The target is 7,8-dihydroneopterin aldolase from a Latescibacteria bacterium.

Target sequence: MENSPPLGAFSLTGEPRTDIFGVMTGVLRISRLRFYGYHGILPEEREEGQPFEVDLELSWDMSGAVDSDRLEDTVDYRKVVERVRDAVTSPPVELLEHLAGRILGGLREAFPELTGIVVRARKPEPPIPGVMGGVEVELRWP

Starting antibody Fv, with heavy (HC) and light (LC) chains each numbered sequentially: VH: QVQLVQSGAEVKKPGASVKVSCKAFGYTFKHILIHWVRQAPGQGLEWVGWIFTPTGYTNYAQKFQGRVTMTRDTSISTAYMELSRLRSDDTAVYYCARLAGQPNGKSIWGQGTMVTVSS VL: DIQMTQSPSSVSASVGDRVTIACRASESVKDHLNWYQQRPGKAPQLLIYAASKLKSGVPSRFSGSGSGTDFTLTINSLQPEDFATYYCQQNYYDTYTFGGGTKLEIK

Predicted structure:
């Protein structure tokens, strides 16, 4: 039973039994962050820009924050949002994959406690005829 | 050459609504960010909001949430700003504009539309 | 919304003077800070974007500096056409907030 102990494995005091659990991994989801940027190859994208949307799924051992209810024991998602804003509003890059990689890499560096990151970066209405539902890149780590 | 041409001056009573238009010439209107900025007589510039023409997505200054609606009609290359429940302190010149972005210094302003709110 | 504070609200100066105008953001806007000039009865015109980059055609006597929360517009050797109102404006947040303006008057 390598990484998935039974859900009933808490001590009588209600604290996680860390000798049975490897990790109490939780997921923080932040959806549809919207920031304006100029990333892309097309003239309209570089000159006029567009709104970009970003979804995040951040995983880490949340047992500390669950126990303590203290801000310093969690990943402060206000700082996460600030990092995404900075990446999207920074000098333009050409590829949506590169933008998503910039976001993912920045979050790994800023929050070393993270054990998993999913980044979905999206152009909701790129200036490409026939694209009616947008263009999205998803990167995962690990 | 890009131009933004606005509708003419309006006189309204308190409680009414006003809808100002902004027609774009020489731009690909289907992909443009249009800002609305107002200036009360003798006062500074105040950002009202923007509309992104491909999607119709908007973002409004908090002060105007619930009273302003921005729309567009891509078939006639025209953006609109409607302000409801007018007050005397809404008296201002209303500009549509393209404002500067991070990577480029483009800025194009309409001629302005005077909106006067008086009883 | 982010607040943009300009100082001074007005300044009197003579042709040939050097003038400095300050702009402070309530939160960091990185280098996403623009300067506009507005002459009486005219729509504003862009001078500087990205804190320090001159718009094409703007005289080199204009310069911008700063990052984060504190920014400066400097006009070296004032000319008669420079007597106008100057606005800072941020575009780091999607709300595009303007400062209150600084009126530059002839002494």
């Amino acid at each position: 039973m390598e990484n998935s102990p039974p859900l009933g494995a808490f001590s009588l005091t209600g604290e996680p039994r860390t000798d049975i659990f490897g990790v109490m991994t939780g997921v923080l989801r932040i959806s549809r962050l919207r920031f304006y940027g100029y990333h892309g190859i097309l003239p309209e994208e570089r000159e006029e820009g567009q709104p970009f949307e970003v979804d995040l799924e951040l995983s880490w051992d949340m047992s500390g924050a669950v126990d303590s209810d203290r801000l310093e024991d969690t990943v402060d998602y206000r700082k996460v949002v600030e990092r995404v804003r900075d990446a999207v509003t920074s000098p333009p890059v050409e590829l949506l994959e590169h933008l998503a990689g910039r976001i993912l890499g920045g979050l790994r560096e800023a929050f070393p406690e993270l054990t998993g990151i999913v980044v979905r970066a999206r152009k909701p209405e790129p200036p490409i005829p026939g694209v009616m539902g947008g263009v999205e890149v998803e990167l995962r780590w690990p | 050459q890009v131009q933004l041409v606005q509708s003419g001056a309006e006189v309204k009573k308190p409680g009414a609504s006003v809808k100002v238009s902004c027609k774009a010439f020489g731009y690909t209107f289907k992909h443009i960010l249009i800002h609305w900025v107002r200036q009360a007589p003798g006062q500074g510039l105040e950002w009202v909001g923007w509309i992104f023409t491909p999607t119709g997505y908007t973002n409004y200054a908090q002060k105007f949430q619930g009273r302003v609606t921005m729309t567009r009609d891509t078939s006639i290359s025209t953006a609109y700003m409607e302000l409801s429940r007018l007050r005397s302190d809404d008296t201002a010149v209303y500009y549509c504009a393209r404002l500067a972005g991070q990577p480029n210094g483009k800025s194009i302003w309409g001629q302005g539309t005077m909106v006067t709110v008086s009883s | 919304d982010i607040q943009m504070t300009q100082s001074p609200s007005s300044v009197s100066a003579s042709v040939g003077d050097r003038v400095t105008i300050a702009c402070r953001a309530s939160e960091s806007v990185k280098d996403h800070l623009n300067w506009y000039q507005q002459r009486p009865g005219k729509a504003p015109q862009l001078l500087i974007y990205a804190a320090s980059k001159l718009k094409s055609g703007v005289p080199s006597r204009f310069s911008g500096s700063g990052s984060g929360t504190d920014f400066t517009l400097t006009i070296n050797s004032l000319q008669p056409e420079d007597f106008a109102t100057y606005y800072c404006q941020q575009n780091y947040y999607d709300t595009y907030t303007f400062g209150g303006g600084t009126k530059l008057e002839i002494k």

All structures described here, and every gain, loss or neutral effect, were computed rather than measured.

The first trial, LC H32N, was predicted to weaken binding greatly relative to the starting design, which served as the initial reference. This CDR-L1 histidine had rested against target T89 and hydrogen-bonded to its backbone. Asparagine can also donate a hydrogen bond, but it may have lacked the ring's reach and packing surface. The variant could not be placed reliably on the target.

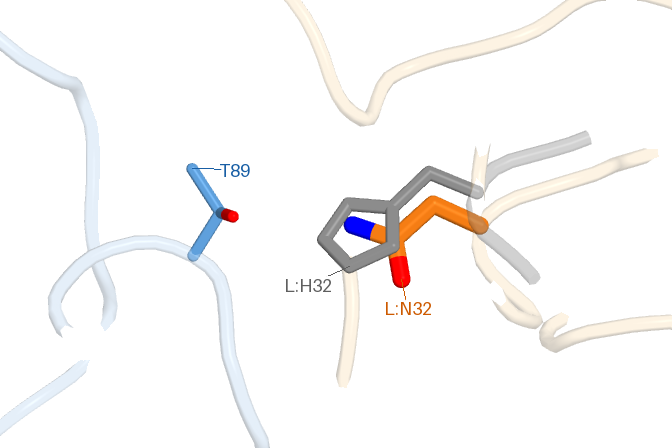
LC H32N beside target T89, with the old side chain in gray, the new one in orange and the target in blue. The close-ups each come from a single predicted structure, whose polar contacts are dashed; the description keeps to bonds found in a majority of the models.

Trial 2 combined HC H31L with HC P54Y, and predicted affinity fell sharply. H31 in CDR-H1 had contacted target E44 and P127, while P54 in CDR-H2 lay against target E125. Losing a polar side chain near glutamates, or replacing a compact proline with a bulky ring, could each have been costly, but no dependable complex emerged to distinguish them.

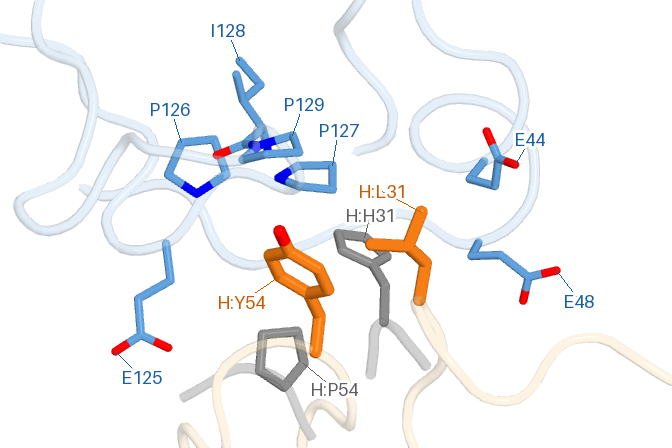
HC H31L and HC P54Y with target E44, E48 and the segment from E125 to P129.

In trial 3, LC H32S with LC D94P was computed to be highly unfavorable. Serine removed the ring that had engaged target T89, and proline constrained CDR-L3 where the aspartate had only brushed target R34, F35 and Y36. The binding mode became uncertain. Given the first trial, losing the histidine might have been enough, so the proline's own effect remained unknown.

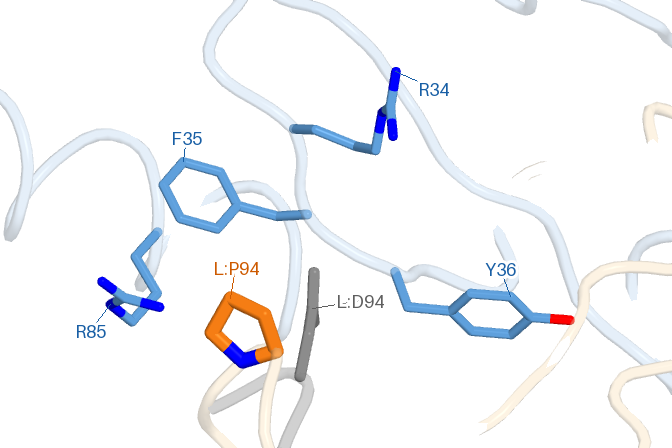
LC D94P, overlaid on the reference pose, near target R34, F35, Y36 and R85.

With HC G101F in trial 4, predicted binding was much weaker. This CDR-H3 glycine had only grazed target Y38. A phenyl ring may not have fitted there, or the loop may have needed glycine's backbone freedom; without a trustworthy structure, both remained conjecture.

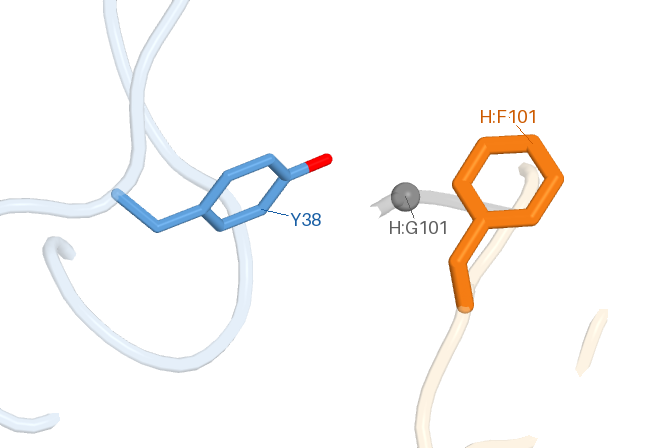
HC G101F, overlaid on the reference pose, beside target Y38.

Trial 5, HC H31R, was predicted to strengthen binding. Arginine gave up the histidine's contact with target E44 but stayed against P127, and it added hydrogen bonds to target Q50 and the backbone of E125. Its length and positively charged, hydrogen-donating tip probably suited this acidic patch. The variant became the reference.

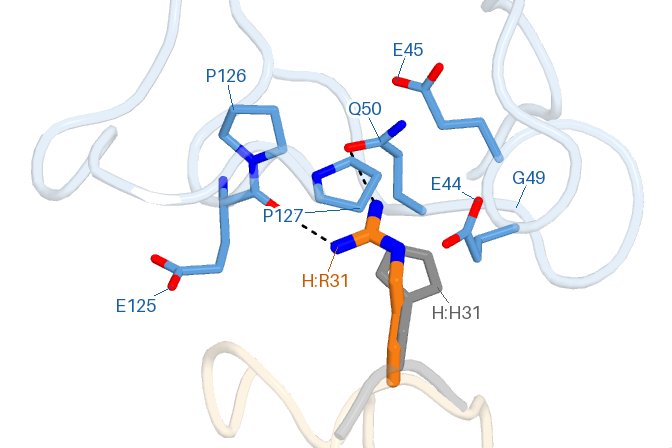
HC H31R among target E44, Q50, E125 and P127.

HC L33W, in trial 6, was predicted to impair binding. Like the leucine at this CDR-H1 position, tryptophan touched target Y36, and it also reached Q50 and P51 and hydrogen-bonded to the backbone of E48. Elsewhere, HC K106 gained a salt bridge to target E48, but HC F52 lost its contact with Y36. The indole may have intruded on a surface that HC F52 already covered well, so that added contacts did not mean a better fit.

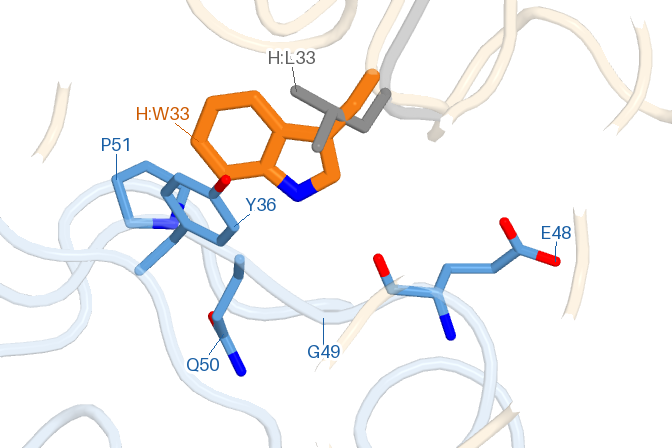
HC L33W with target Y36, E48, Q50 and P51.

Trial 7 paired HC N104L with LC D94S, and predicted affinity fell steeply. N104 in CDR-H3 had hydrogen-bonded to the backbone of target E47, which a leucine side chain cannot do. Serine removed a negative charge lying loosely beside target R34. Either loss could have mattered, and the pair yielded no credible placement on the target.

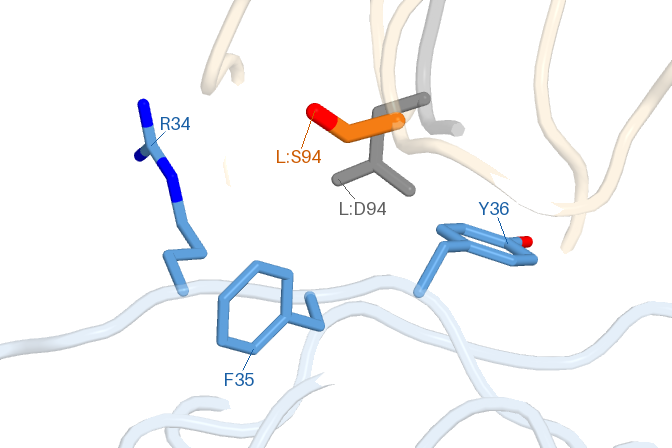
LC D94S, overlaid on the reference pose, near target R34, F35 and Y36.

In trial 8, HC R31M was computed to be unfavorable. Methionine lay against target E48, Q50 and P127, but the hydrogen bonds to Q50 and the E125 backbone were gone. This suggested that arginine's advantage came from its guanidinium group, beyond simply being long and flexible.

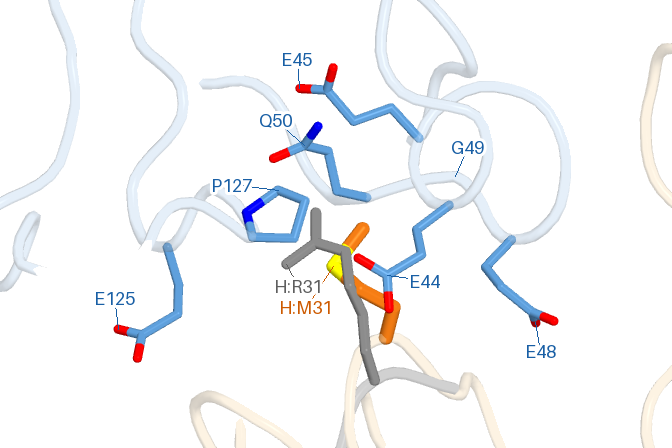
HC R31M among target E48, Q50, E125 and P127.

Trial 9 introduced HC R98E and LC Y93K, which together were predicted to weaken binding severely. HC R98 had formed a salt bridge with target E48, and LC Y93 had leaned on target R85. Each substitution would set like charges side by side, making repulsion a plausible cause, although the complex was too uncertain to confirm it or divide the blame.

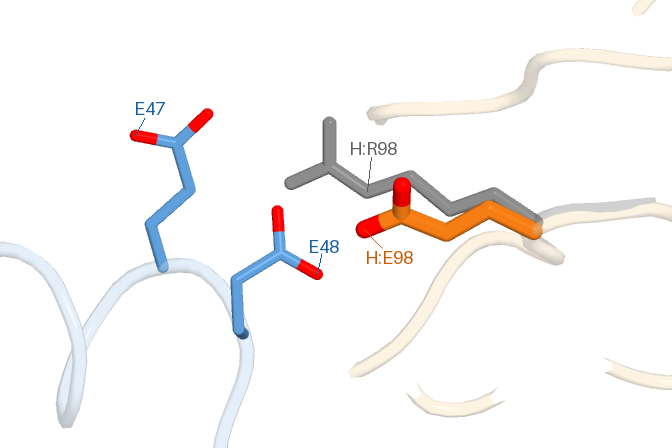
HC R98E, overlaid on the reference pose, beside target E47 and E48.

With HC L33R in trial 10, predicted affinity rose. Arginine preserved the packing against target Y36 and added a hydrogen bond to Y38, although LC Y92 lost one to target D86. A slender chain with a polar tip apparently fitted here better than the broad tryptophan had. The new reference carried both HC H31R and HC L33R.

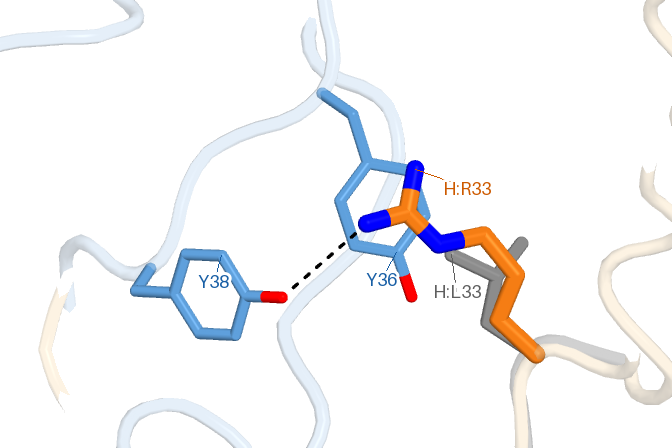
HC L33R beside target Y36 and Y38.

Trial 11, HC R33Y with HC F52Y, was predicted to impair binding greatly, and left no well-defined complex. The first substitution removed the arginine that had bonded to target Y38. The second added a hydroxyl to a CDR-H2 ring nestled against target Y36, Q50 and P51. Aromatic crowding at HC position 33 would agree with the tryptophan result, but neither tyrosine was tested alone.

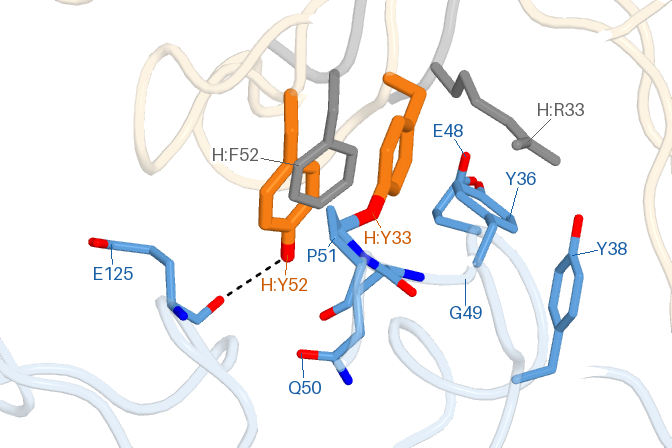
HC R33Y and HC F52Y with target Y36, Y38, Q50 and P51.

HC Q102R, in trial 12, left predicted binding essentially unchanged. The CDR-H3 glutamine had only skimmed target Y38 and T89, and arginine did likewise while also approaching P91. Neither side chain seemed engaged enough to matter, and the substitution was not kept.

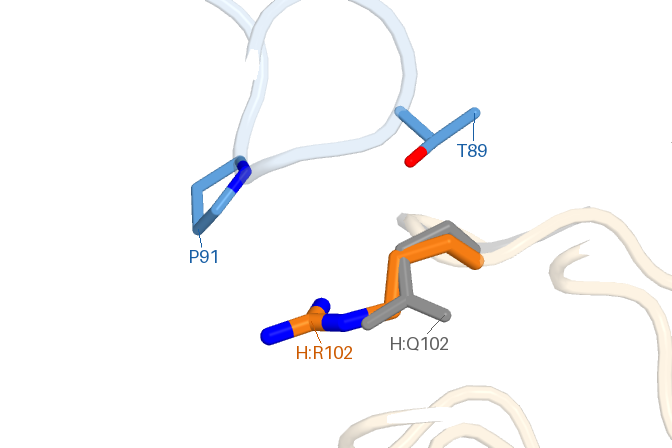
HC Q102R near target T89 and P91.

In trial 13, HC R31E made predicted binding far weaker. Glutamate could not replace arginine as a hydrogen-bond donor to target Q50 and the E125 backbone, and it brought negative charge toward target E44 and E125. No reliable structure was obtained, but repulsion would explain a larger penalty than neutral methionine had incurred.

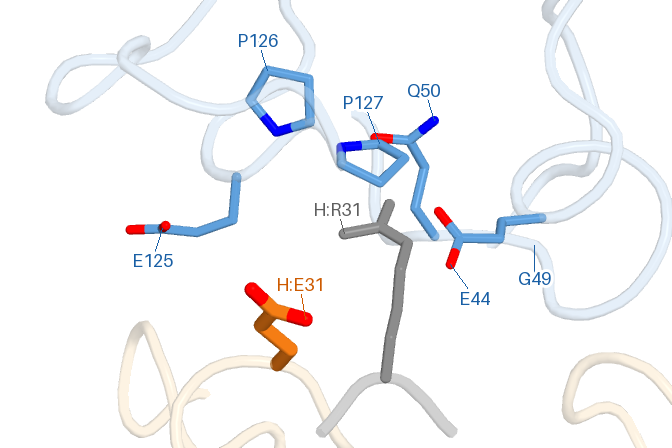
HC R31E among target E44, Q50, E125 and P127.

Trial 14 combined HC I32L with LC Y92L and was predicted to improve binding. Both positions loosened their hold: HC I32 had packed against target E48, which the leucine only brushed, and LC Y92 had packed against target R85 and D86, whereas its replacement merely grazed T89. LC H32 also lost its packing against T89. In exchange, HC R33 gained a backbone hydrogen bond with target E48, and LC Y93 bonded to target D86 and settled against T89. The leucines may have let their neighbors seat better, though neither could be credited separately. Both were kept.

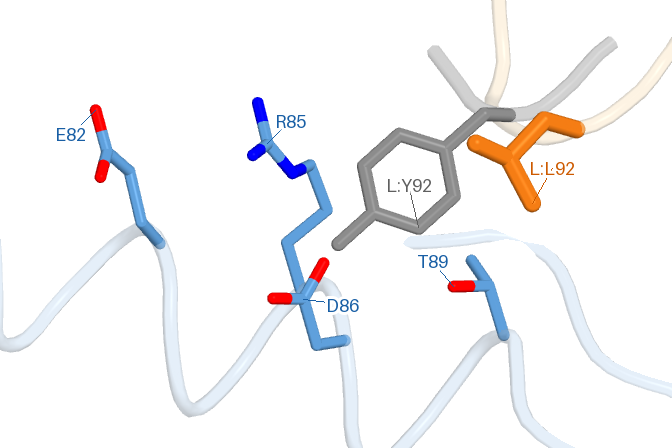
LC Y92L near target E82, R85, D86 and T89.

That variant was the best of the series, carrying HC H31R, HC I32L, HC L33R and LC Y92L. Its predicted binding was far stronger than that of the starting design, and its interface was modelled with confidence.

Final sequence: VH: QVQLVQSGAEVKKPGASVKVSCKAFGYTFKRLRIHWVRQAPGQGLEWVGWIFTPTGYTNYAQKFQGRVTMTRDTSISTAYMELSRLRSDDTAVYYCARLAGQPNGKSIWGQGTMVTVSS VL: DIQMTQSPSSVSASVGDRVTIACRASESVKDHLNWYQQRPGKAPQLLIYAASKLKSGVPSRFSGSGSGTDFTLTINSLQPEDFATYYCQQNLYDTYTFGGGTKLEIK

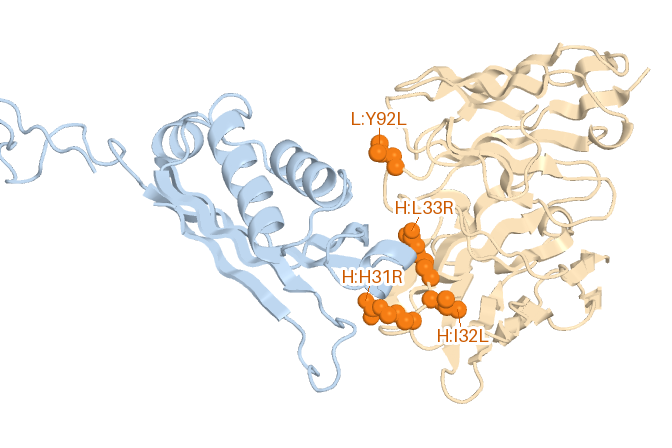
The whole final complex, with the target in pale blue, the binder in pale orange and the side chains that differ from the start as orange spheres.

Overall, the predictions favored positive charge and hydrogen-bond donors facing the target's glutamates. HC R98 and HC K106 paired with target E48 and E47 respectively, HC N104 held the E47 backbone, and HC R31 linked Q50 to the E125 backbone. Arginine was also preferred at HC position 33, where it spanned target Y36 and Y38. Aromatic residues HC W50, F52 and Y57 covered the target's strand surface around R34, Y36 and P51, with LC D94 alongside at F35 and Y36, while LC Y93 engaged the target helix at R85, D86 and T89.

The predictions argued against methionine and especially glutamate at HC position 31, tryptophan at HC position 33, and phenylalanine in place of HC G101. They also favored keeping LC H32, although its contacts in the final complex did not explain why. Less certainly, since the evidence came from a paired substitution, they disfavored an acid facing target E48 or a base facing target R85.